Student: The target is the molybdopterin-guanine dinucleotide biosynthesis protein MobA, from Pseudomonadota: MIQGILLAAGQGQRFDPSGEKDKLLQLRADSGKPVLWHSGSAMSKVLPDTLAVVQGHQPGRVHCLFDAGCEVLISPEAQQGMGSALAAAVKHCLEKKPGITGFVISLGDMPWLPVEAIALVHAELSKVSAQELHAVAPYFQGKRGHPVGLTRTWAGSLLALQGDIGAKNLLRAANMLPIEWPTADVLQDVDVPEDLNYSSRRD

The starting minibinder is: DEKEKRKINRYYIYGYALLRANFSSKEAVYEFAYRLIEFFYKKIDKKDFLDFIKEILSKLADRYGIDFYENEDLKAVLE

Tutor: Every structure and binding outcome here comes from computation, not measurement.

Student: Is N22R likely to reinforce the interaction with the target?

Tutor: No, predicted binding stays about the same, so the starting design remains the running best. N22, in a binder loop, forms backbone hydrogen bonds with target V72 and I74 and rests against L73 and H92. Arginine preserves the backbone pairing and loses a further bond to V72, while adding a salt bridge to target E71, a hydrogen bond to H92 and contact with L51. These may roughly cancel.

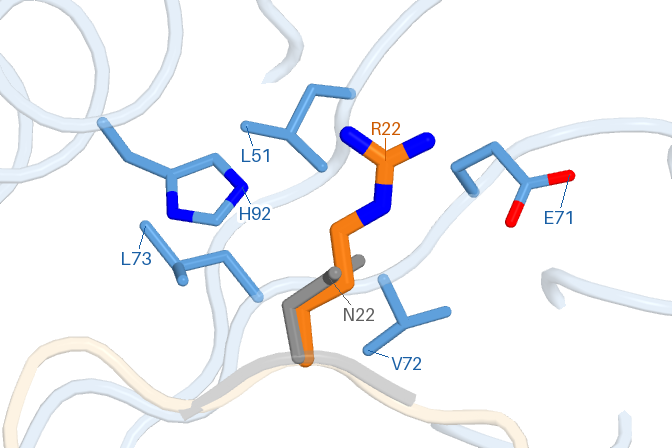
N22R, with the old side chain gray, the new one orange, and target L51, E71, V72, L73 and H92 blue. These views use one predicted model apiece and draw its polar contacts as dashes; the text counts only contacts that most of the models share.

Student: Would dropping N22V from the panel mean missing a better binder?

Tutor: No, predicted binding declines sharply. The candidate has no reliable placement on the target, but valine branches close to the backbone and may distort the loop's pairing.

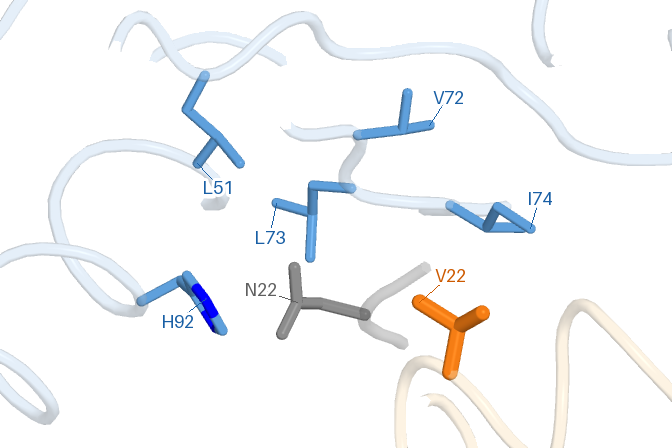
N22V overlaid on the earlier pose, near target V72, L73, I74 and H92.

Student: I'm deciding whether to order R20W+N22G+S24Y. Is it better or worse than the running best?

Tutor: Far worse in the predictions, with no dependable pose. Previously, binder R20 lay against target F66, while binder S24 hydrogen-bonded to target I74 and E77. Added bulk or glycine's flexibility could be responsible.

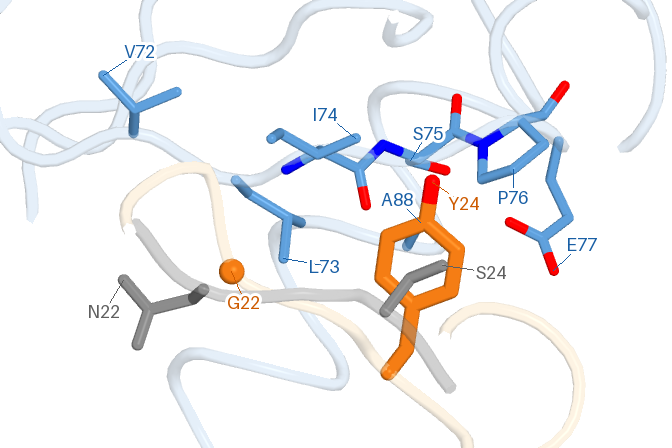
S24Y and N22G overlaid on the earlier pose, near target V72, I74, S75 and E77.

Student: Should I expect F23K to leave binding intact?

Tutor: Expect a large change for the worse, with no settled pose. The binder loop's F23 covers target I74, and a charged lysine is probably a poor partner for that hydrophobic side chain.

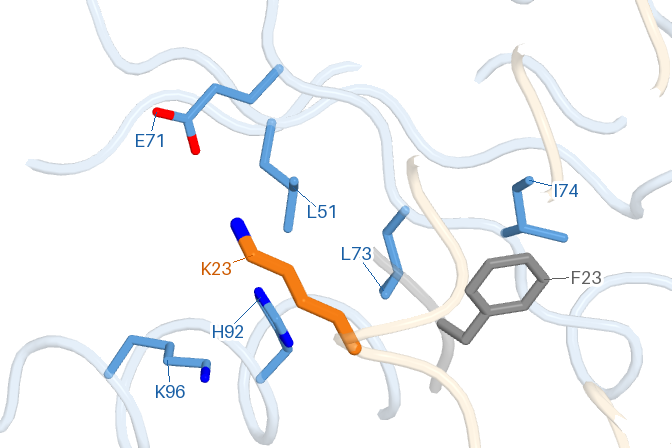
F23K overlaid on the earlier pose, near target L73 and I74.

Student: Give a verdict on Y14S: tighter, looser or the same?

Tutor: About the same, as modelled. Serine, in the binder's first helix, still touches target P59, and binder L18 gains contact with target I74. The ring seems dispensable in this setting, though the running best keeps it.

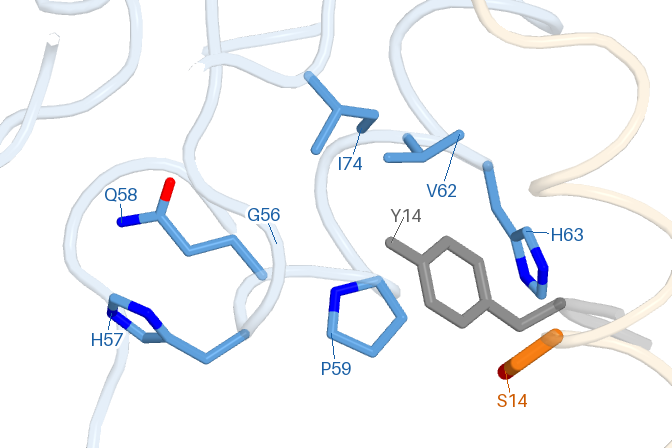
Y14S beside target P59, V62 and H63.

Student: Is F23V likely to reinforce the interaction?

Tutor: No, it is predicted to leave it much as it is, and isn't carried forward. Valine only grazes target L73 and I74, but binder A17, A21 and F32 pick up target H63, F66 and I74, respectively. Set beside lysine, this suggests that nonpolar character matters more than size here.

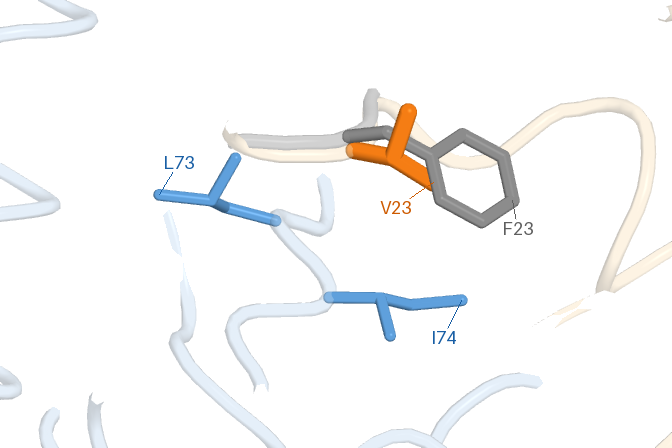
F23V beside target L73 and I74.

Student: I'm tempted to drop A21Y+F23V+E31T. Would I miss a better binder?

Tutor: No, computed binding falls steeply, and no clear pose emerges. Binder A21 sat against target V72 and I74, and binder E31 against target P76. Since F23V alone is tolerated, suspicion falls on tyrosine's bulk, the threonine or the combination.

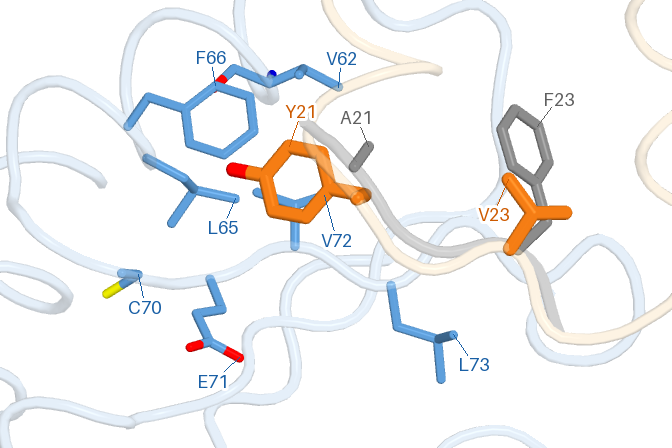
A21Y and F23V overlaid on the earlier pose, near target F66, V72 and L73.

Student: Suppose I order R35N. Does it bind better or worse?

Tutor: Better, by prediction, and it becomes the running best. The arginine, in the binder's second helix, leaned on target H57, whereas asparagine just brushes G56 and H57. Those contacts don't explain the gain, though a short, neutral side chain may fit more easily beside this target loop.

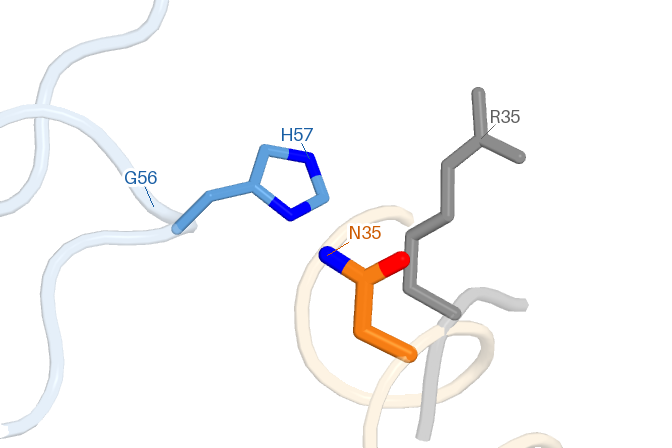
R35N beside target G56 and H57.

Student: With N35 in place, should F52H leave binding intact or change it?

Tutor: Expect a change for the worse, with an uncertain pose. F52, in the binder's third helix, has no lasting target contact, so the interface offers no explanation. The more polar histidine might unsettle the binder's own fold.

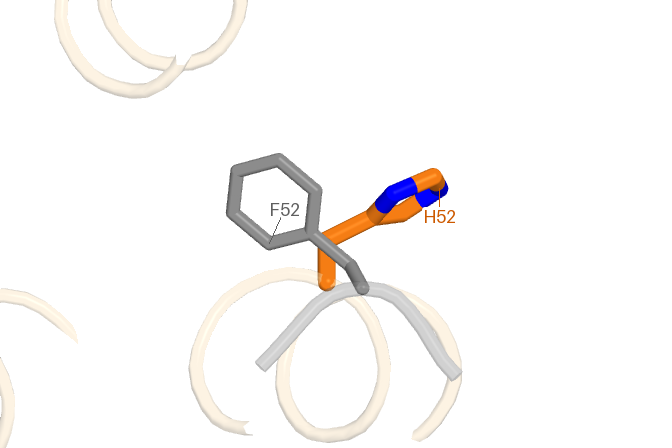
F52H, with no target residue close enough to be drawn.

Student: What's the verdict on R20L+N22F+E31I?

Tutor: Much looser, as predicted, and without a credible pose. Hydrophobic side chains replace polar ones by target F66, V72 and P76. Disturbing the hydrogen bonds of binder N22 is one plausible cause, but this candidate cannot separate the changes.

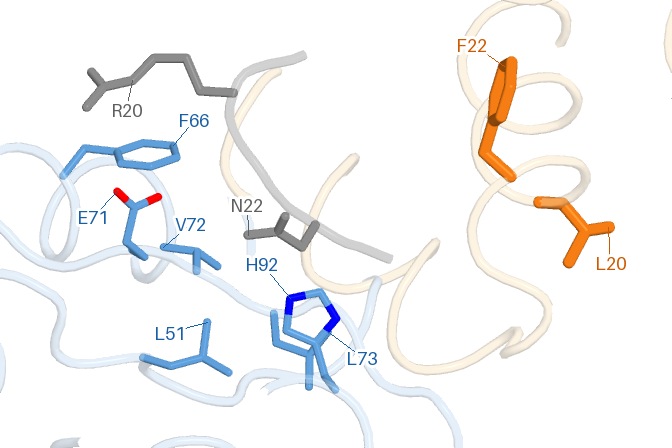
N22F and R20L overlaid on the earlier pose, near target F66, V72, L73 and H92.

Student: Is N22D+F23K+S24T likely to reinforce the interaction?

Tutor: No, it is predicted to undermine it badly, leaving the placement unresolved. This rewrites the loop that pairs with the target's strand. F23K was already damaging alone, and aspartate near target E71 might add repulsion.

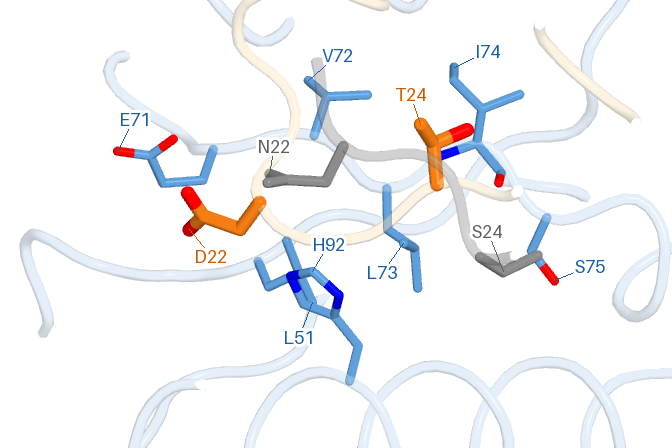
N22D and S24T overlaid on the earlier pose, near target E71, V72, I74 and S75.

Student: If I drop A17N+R20N+F39Y, do I miss a better binder?

Tutor: Yes, keep it. Predicted binding improves greatly, and these changes join R35N in the running best. Binder N17 touches target F66 as alanine did, while N20 lets go of it. Binder F39 had no stable contact, but tyrosine reaches target P59 and G60.

The first helix also engages differently. Binder R10 forms a salt bridge with target D67, binder Y11 meets target H63, and binder Y14 trades resting on target P59 for a hydrogen bond to its backbone. Binder A21 leaves target V72 and I74. The binder seems to reseat itself, and no single change can take the credit.

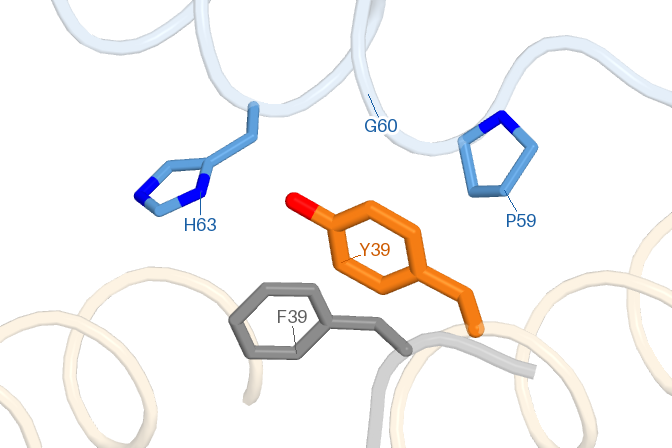
F39Y, with the old binder overlaid on the new pose, near target P59, G60 and H63.

Student: I'm considering ordering Y14V+F32Y+I37V. Is it better or worse than this running best?

Tutor: Predicted binding is far worse. Binder Y14 lay against target V62, H63 and F66, while valine holds no consistent contact. Binder Y32 keeps phenylalanine's target partners, G56, P59, V62 and I74, and position 37 stays off the interface. Binder N35 gains a hydrogen bond to target G56, but binder R10, Y11 and L18 lose contacts, suggesting a loosened first helix.

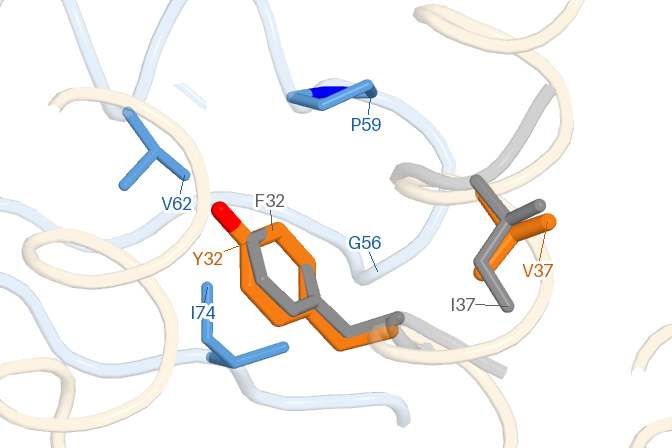
F32Y and I37V, with target G56, P59, V62 and I74.

Student: Should I expect N22S to leave binding intact?

Tutor: No, expect it to become much weaker. Serine retains the backbone pairing with target V72 and I74, but loses the further bond to V72 and the contacts with L73 and H92. Despite some new contacts elsewhere, binder R10 and Y11 disengage. Backbone pairing alone appears insufficient, and the earlier arginine may have been tolerated because it still reached target L73 and H92.

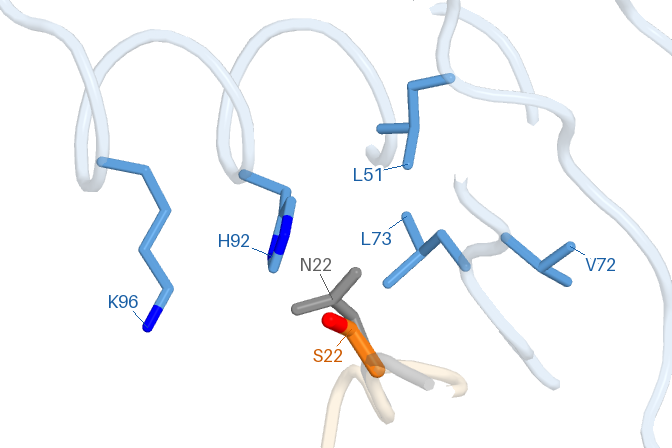
N22S beside target V72, L73 and H92.

Student: And F32Y alone: tighter, looser or the same?

Tutor: Much looser, as computed. Here tyrosine only skims target G56 and I74, the contacts of binder R10 and Y11 go, and binder Y14 loses its hydrogen bond. The added hydroxyl probably suits this largely nonpolar patch poorly, even though the ring kept its contacts in the combined candidate.

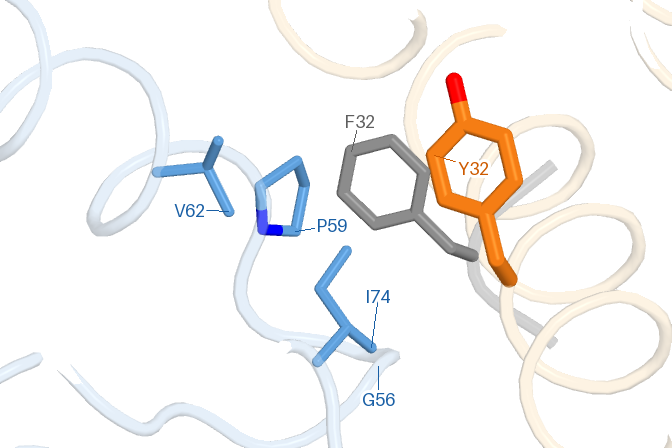
F32Y beside target G56, P59, V62 and I74.

Student: Is Y14V alone likely to reinforce the interaction?

Tutor: No, it is predicted to weaken it greatly. Valine reaches only target H63. Binder L18 shifts from target F66 to P59, V62 and H63, and binder R10 and Y11 again lose their partners. Serine was tolerated here in the starting design, so tyrosine may matter mainly in the reseated interface, or valine may suit this helix poorly.

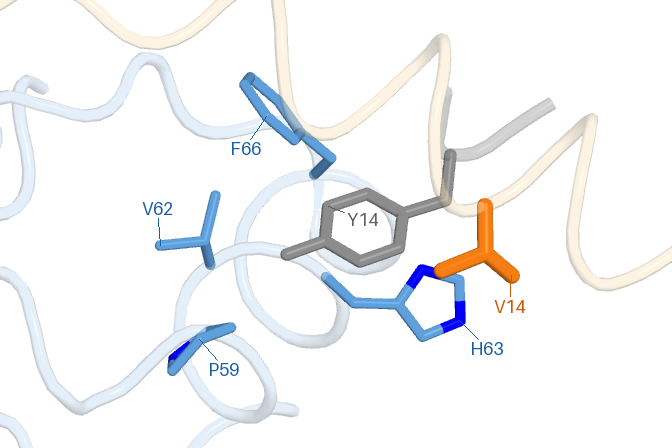
Y14V beside target P59, V62, H63 and F66.

Student: Which design is best overall?

Tutor: The one carrying A17N+R20N+R35N+F39Y. It is predicted to bind far better than the start, with a confidently modelled interface: DEKEKRKINRYYIYGYNLLNANFSSKEAVYEFAYNLIEYFYKKIDKKDFLDFIKEILSKLADRYGIDFYENEDLKAVLE

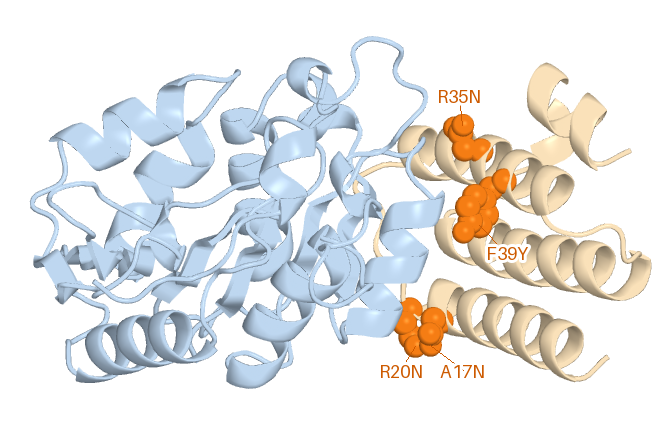
The final complex, with the target pale blue, the binder pale orange and the side chains that differ from the start as orange spheres.

Student: So what does this target want from a binder?

Tutor: The predictions favor a loop whose backbone, at binder positions 22 and 24, pairs with target V72 and I74. They favor asparagine at 22, with arginine tolerated in the starting design, and a nonpolar residue at 23. Binder S24 also bonds to target E77, though it was never changed alone.

On the binder's helices, they favor phenylalanine at 32 against the nonpolar patch, asparagine over arginine at 35, and tyrosine at 14 in the final arrangement. N17, N20 and Y39 are favored as a set, accompanied by binder R10 and Y11 meeting target D67 and H63.

They argue against valine or serine at 22, lysine at 23, tyrosine at 32, valine at 14 and, even away from the interface, histidine at 52.